# Fitting a two-helix minibinder to a Neobacillus regulator

The target, from a Neobacillus transcriptional regulator with an XRE-family HTH domain: MTEAKKDTYIGTGLRRLRKERGWTQEELAGKSKLEPRTIQKLESNENTPTLNTICSLAESFEMEHWEFLKNIKDEMVYRYAEKKHPKS

The starting binder, 66 residues long: DDDDDDRDRRERNRAIREVFEALLRKFKREVKRARKKANSKESRKHVKRQVKVLMKFIRFIEEAFQ

Predicted structure:
Amino acid sequence: MTEAKKDTYIGTGLRRLRKERGWTQEELAGKSKLEPRTIQKLESNENTPTLNTICSLAESFEMEHWEFLKNIKDEMVYRYAEKKHPKS
Amino acid sequence: DDDDDDRDRRERNRAIREVFEALLRKFKREVKRARKKANSKESRKHVKRQVKVLMKFIRFIEEAFQ
């Protein structure tokens, strides 16, 4: 059963970065030397990445590890702000 | 008013920081395991690199969530 967990927005940030580059999940998997299923599970927030996985992803985006994580954090901030503006 | 903005920012930062701190704890365990298994020059060098990444991660958390 899939769950929309706020504490796992990391996958959403990864998806945003991938789409900004115009990459498919298969293309990112190839660049990062990961399986496409690994990318899929990370983006759906089913799995938490390992340190090695974070390093591989950051390298694929040509970013330093902290820069990559900052981009993920910025997406989480954006999503959190959307929830603070309810319509009611 | 202005106090609500500060409270919202602090709540947001706390929630997001918790996510990254949980990830940091997981990474610390991974490095600890890798250090115990390191028995060659190459594996020890790899663990040293991982430790440097952890230290940068810690700094990132401290700076991003003031």

The binder's first helix runs from target Y80 and K84, past M76, to the target's T48–L51 stretch. Its second helix covers target C55, H65, L69 and K73. Below, residues are the binder's unless marked as the target's.

Every structure and binding verdict here comes from computation rather than experiment. Each design mutates the running best, initially the starting binder.

## The two-helix face

True or false: R12V with F57L changes binding very little? False; predicted binding improves, and both carry forward. V12 keeps arginine's contacts with target V77 and Y80, perhaps with less repulsion near target K84, which gains a salt bridge to D8. Where F57 touches only target L69, the more flexible L57 also reaches H65 and W66. Either mutation could be responsible.

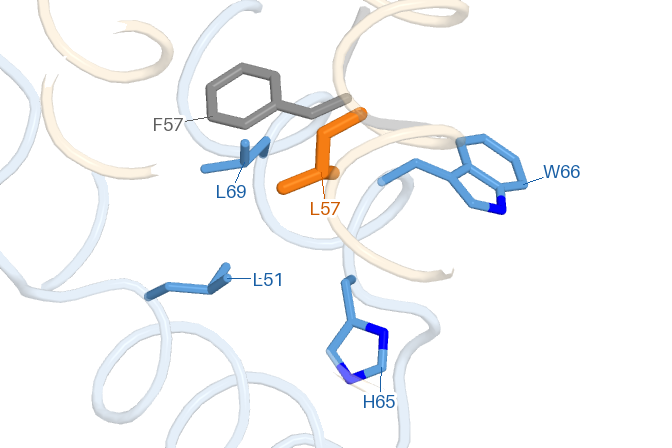
F57L beside target H65, W66 and L69, with the old side chain gray, the new one orange and target residues blue. The close-ups each come from a single predicted structure, whose polar contacts are dashed; the text follows the consensus of the predictions, so the two can differ.

Is the design with D8F, Q50R, L57K and A64Y better, worse or tied? Far worse, by prediction, with no reliable bound structure. Plausible causes include putting a charge in L57's nonpolar seat, removing D8's salt bridge and disturbing Q50's hydrogen bond to target N52.

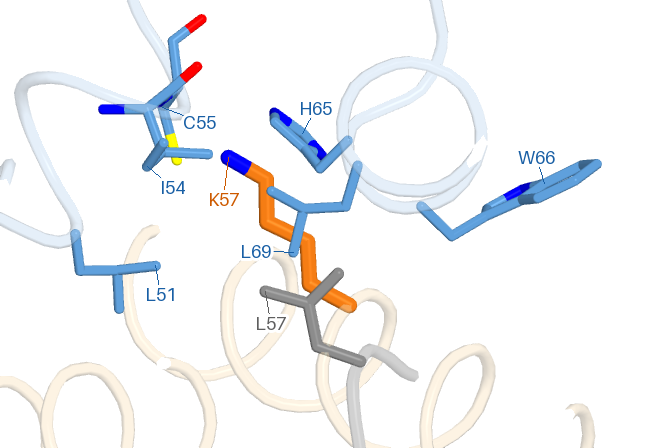
L57K laid onto the earlier design's pose, near target H65, W66 and L69.

Do F20M, L23V, V53I and F60W improve or worsen binding? They worsen it in the model. M20 loses target K73, and the shorter V23 leaves target P49 and only grazes I10. I53 keeps valine's partners and W60 adds target K73, so thinner packing along the first helix may be the cost.

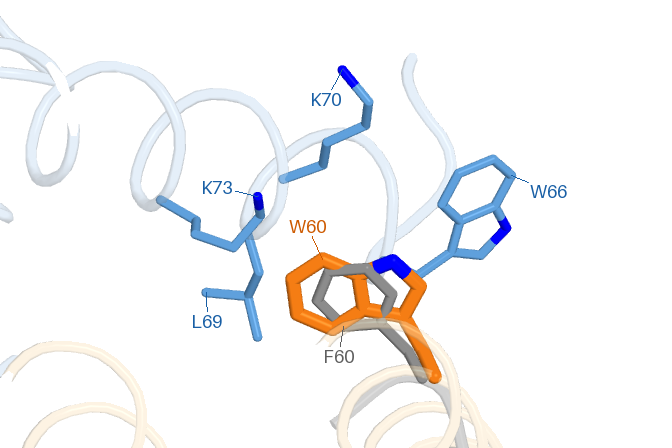
F60W among target W66, L69, K70 and K73.

## Around target M76 and Y80

Do I16V and V19E make a stronger binder or a weaker one? A weaker one, as computed. V16 adds target Y80 to its contacts, while E19 stays against target M76 and hydrogen-bonds to Y80. That bond may not repay the cost of pressing a carboxylate against methionine.

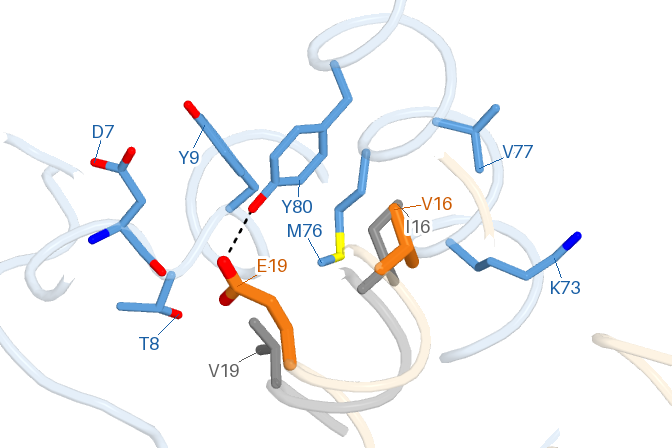
V19E and I16V near target T8, M76, V77 and Y80.

Honestly, is N13D with I16V bad news? No, predicted binding rises, and this becomes the running best. Position 13 has no lasting contact before or after. V16 keeps target M76 and V77 and again adds Y80, which A15 now touches too, though D8's salt bridge goes. Valine appears to suit this nonpolar patch, making V19E the likelier culprit in the previous design.

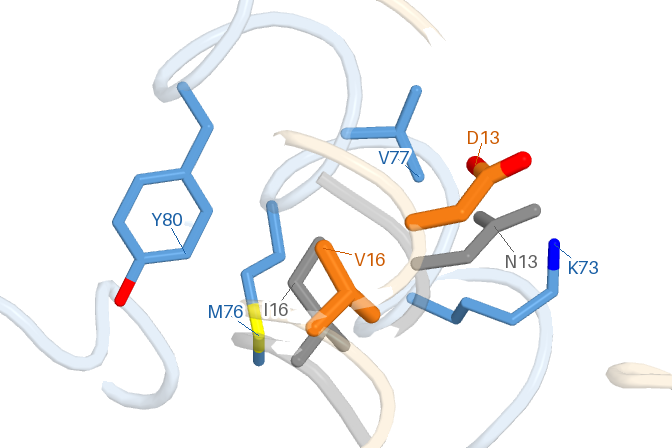
I16V and N13D with target M76, V77 and Y80.

Does the binder do better with V19A and L23Y? No, it is predicted to do far worse. A19 gives up valine's contacts with target T8, I10 and M76. Y23 rests on target I10 and T48, where leucine only brushes T48 and P49, but apparently cannot compensate.

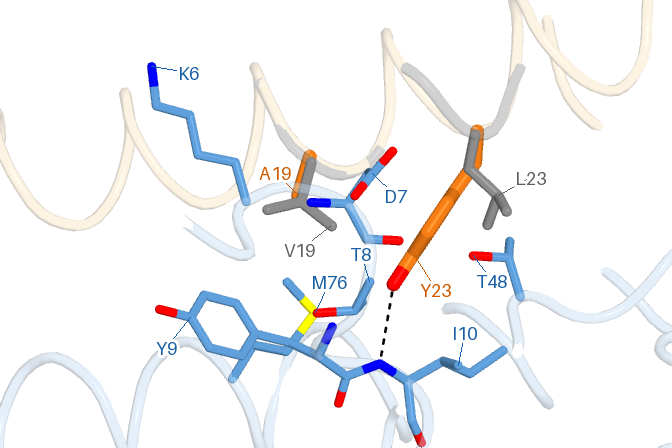
L23Y and V19A near target T8, I10, T48 and M76.

True or false: E11Y with V19S makes little difference? False; computed binding deteriorates sharply. Y11 still touches target K84 but cannot form glutamate's salt bridge. Small, polar S19 retains target T8 while losing I10 and M76. Valine's branched, nonpolar shape seems useful here, though each replacement comes with another mutation.

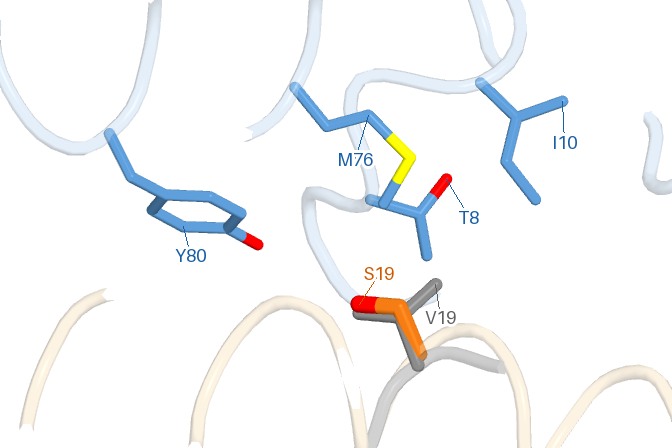
V19S beside target T8, I10, M76 and Y80.

## Along the first helix

Better, worse or a tie for F27A with E30I? Much worse, the model says. F27 spans target T50, L51 and I54, whereas alanine reaches only L51. I30 loses glutamate's contact with target T50 and its hydrogen bond to the L51 backbone. K26 also lets go of the target's T48–P49 loop, suggesting the whole patch loosens.

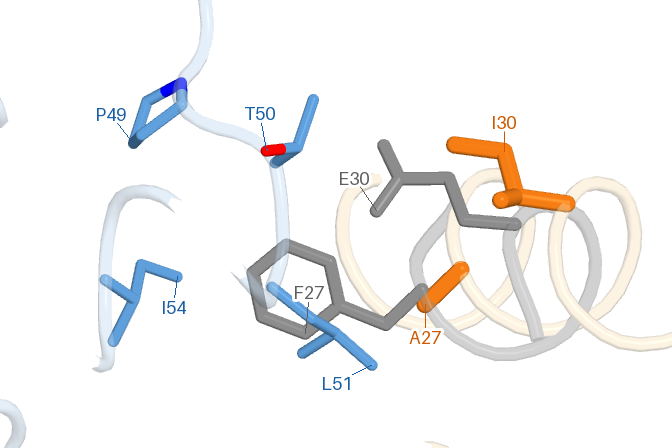
F27A and E30I at target P49, T50, L51 and I54.

Can you tell whether F20Y with E30Q helps or hurts? It hurts predicted binding badly. Y20 gains backbone hydrogen bonds to target L69 and K73 but loses I72, and burying its hydroxyl may be costly. Q30 keeps the bond to target L51 but leaves T50, while K26 loses its bond to target P49. The blame could lie at either position.

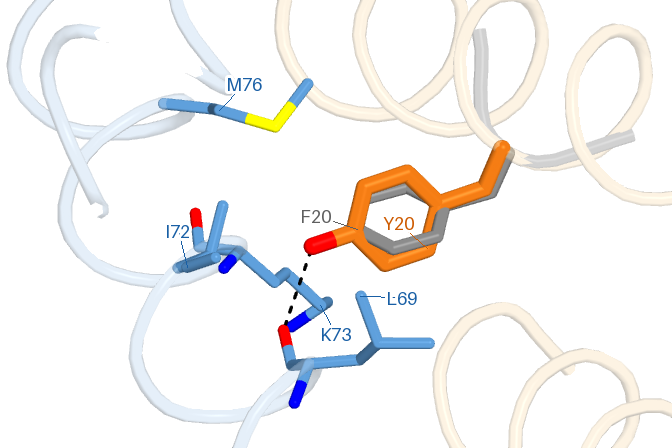
F20Y among target L69, I72, K73 and M76.

Which describes the design with A15P and V31F, stronger or weaker? Far weaker, by prediction. P15 touches target Y80 as alanine does, F31 loses valine's faint contact with target L51, and E11 stops packing against target K84. These small shifts hardly explain the drop, though proline may strain the helix.

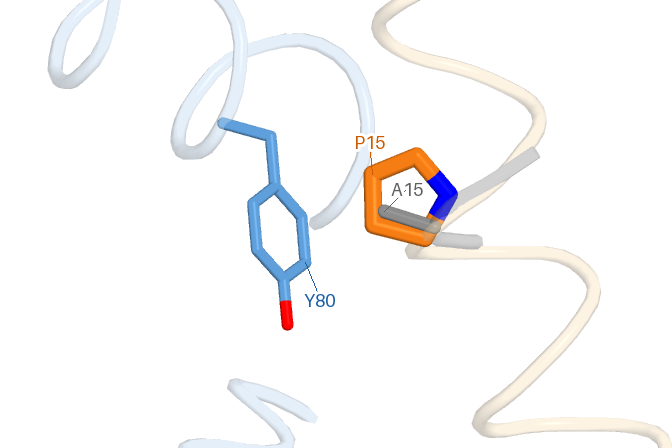
A15P next to target Y80.

So, do D4L, D8E, F20L and R44K spell trouble? No, modelled binding rises, and all four carry forward. Unlike the unengaged D4, L4 lies against target A81, K84 and H85, plausibly extending the interface. E8 keeps the hydrogen bond to target H85 and shifts its packing there from K84. L20 holds target K73 and M76 but releases I72 and L69, the latter now met by I61. Position 44 stays off the interface.

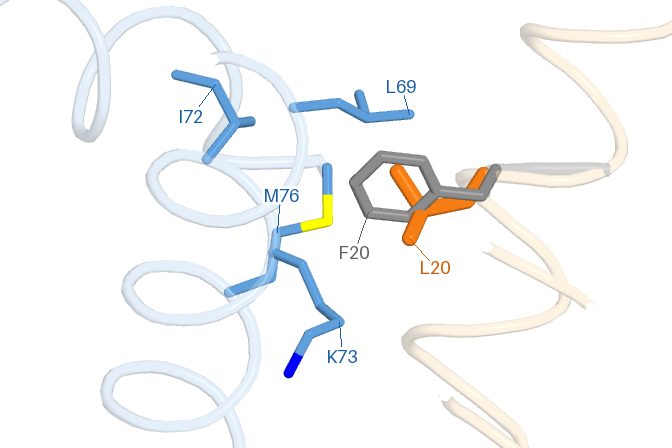
F20L among target L69, I72, K73 and M76.

## The N-terminal edge and the second helix

Is binding better with D3K and A15S? No, it is expected to be about the same, so the running best stands. Position 3 only skims target H85 with either charge, and serine, nearly as small as alanine, keeps the contact with target Y80.

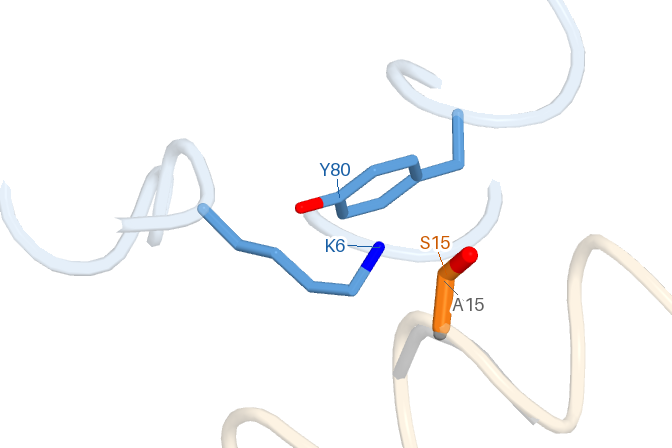
A15S with target K6 and Y80.

True or false: D3N, E8R, E11K and F60Y change binding very little? True, as computed, and none is kept. R8 preserves the hydrogen bond to target H85, while N3 loses a marginal touch there. K11 drops the salt bridge to target K84, and Y60 keeps target W66 and K70 but loses L69 and K73. L4 sheds contacts too, so the structure leaves the tie unexplained.

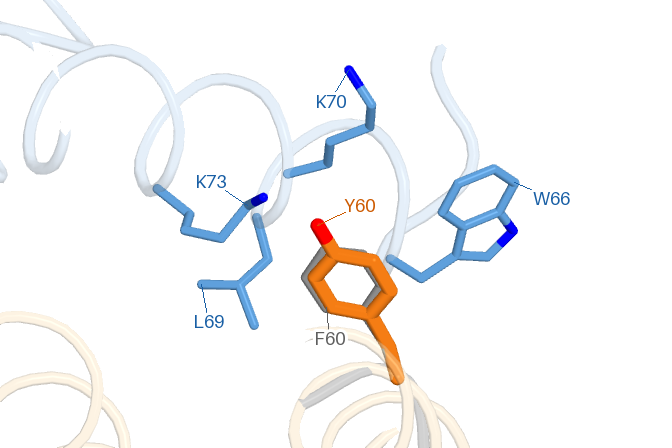
F60Y among target W66, L69, K70 and K73.

Would you call A22S with V53I better, worse or a tie? A predicted tie, and neither carries forward. Position 22 has no stable contact either way, and isoleucine, β-branched like valine, meets the same target residues, C55 and H65.

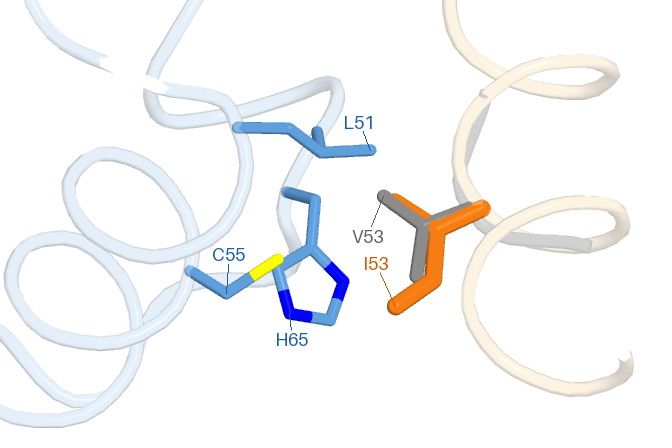
V53I beside target L51, C55 and H65.

## The patches at target L51 and V77

Does D1K with F27E improve or worsen binding? It greatly worsens predicted binding, and the model cannot place the binder with confidence. D1 merely grazes target A81, so the likelier cause is replacing F27's ring with a charge against target T50, L51 and I54. That fits the earlier loss with alanine there.

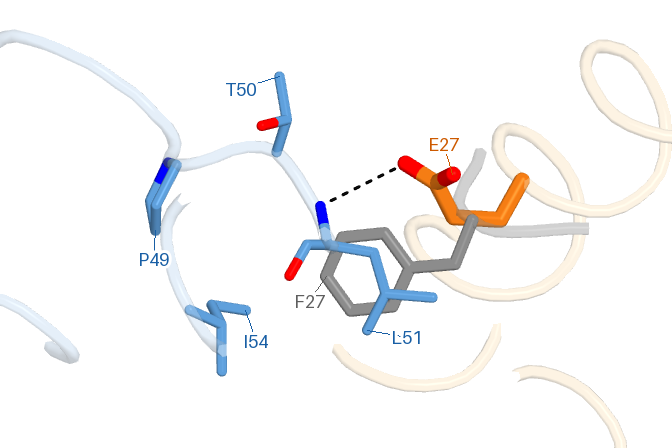
F27E at target P49, T50, L51 and I54.

Is the binder stronger or weaker with V12R, E18R, Q50M and V53I? Far weaker in the model, with no trustworthy complex to inspect. Arginine may crowd V12's place among target V77, Y80, A81 and K84, although the starting binder accommodates it. M50 cannot reproduce glutamine's hydrogen bond to target N52. E18 has no regular contact to lose and V53I appears in a tie, but the cause remains uncertain.

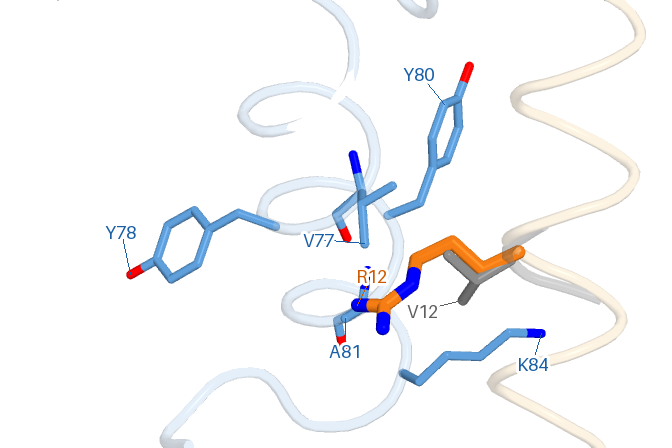
V12R laid onto the earlier design's pose, near target V77, Y80, A81 and K84.

Frankly, is D3S with V16M bad news? Yes, predicted binding suffers heavily. S3 loses just a glancing contact with target H85. M16 keeps target M76 but trades V77 and Y80 for K73, which L20 then loses. The longer side chain may fit poorly where compact, branched valine and isoleucine both sit.

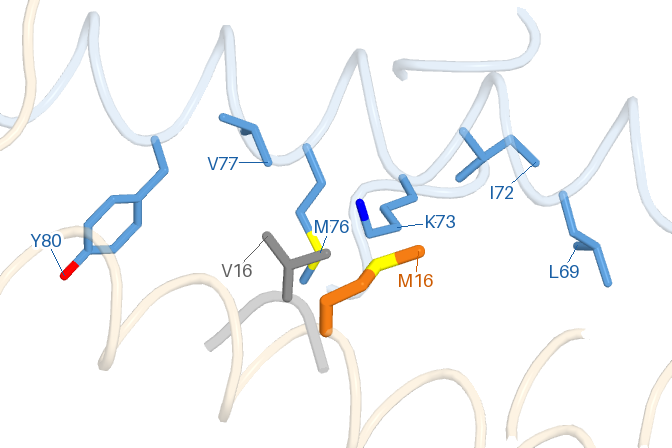
V16M among target K73, M76, V77 and Y80.

Does the binder bind better with D13N and A15V? No, predicted binding is about the same, and neither is kept. N13 gains a slight brush with target V77, and V15 retains alanine's contact with target Y80. Restoring asparagine at no apparent cost hints that I16V drives the earlier gain it shares with N13D.

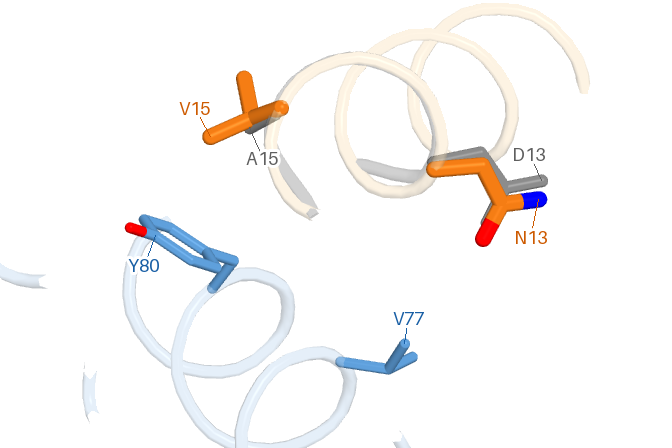
A15V and D13N with target V77 and Y80.

## What this target wants

The overall best carries D4L, D8E, R12V, N13D, I16V, F20L, R44K and F57L, and is predicted to bind far better than the start.

Its sequence: DDDLDDRERREVDRAVREVLEALLRKFKREVKRARKKANSKESKKHVKRQVKVLMKLIRFIEEAFQ

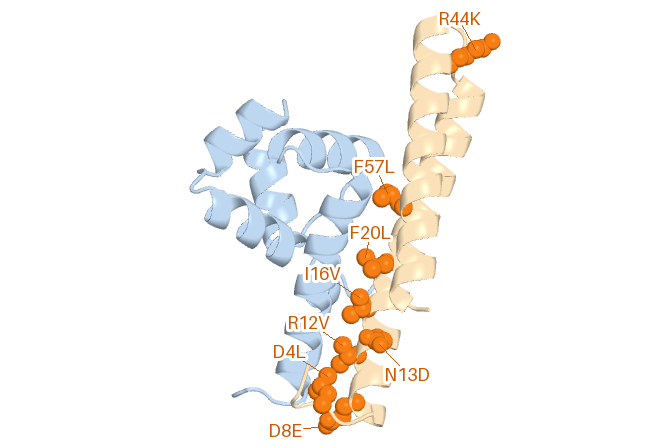
The final complex, with the target pale blue, the binder pale orange and side chains that differ from the start as orange spheres.

The predictions favor a stripe of compact, nonpolar side chains, with V12, V16, V19 and L20 along the target's K73–K84 stretch and L57 against target H65, W66 and L69. At one end they favor leucine at 4, beside target A81 and H85. At the other they favor F27's ring on target L51 and I54, surrounded by hydrogen bonds from K26, E30 and Q50. Positions 3, 13 and 22 look permissive, 53 accepts valine or isoleucine, and 15 accepts alanine, serine or valine.

They disfavor charge at 19, 27 or 57, smaller side chains at 19 or 27, methionine at 16, tyrosine at 20, proline at 15 and replacing E30. Since every design changes several residues at once, each preference is an inference from combined mutations.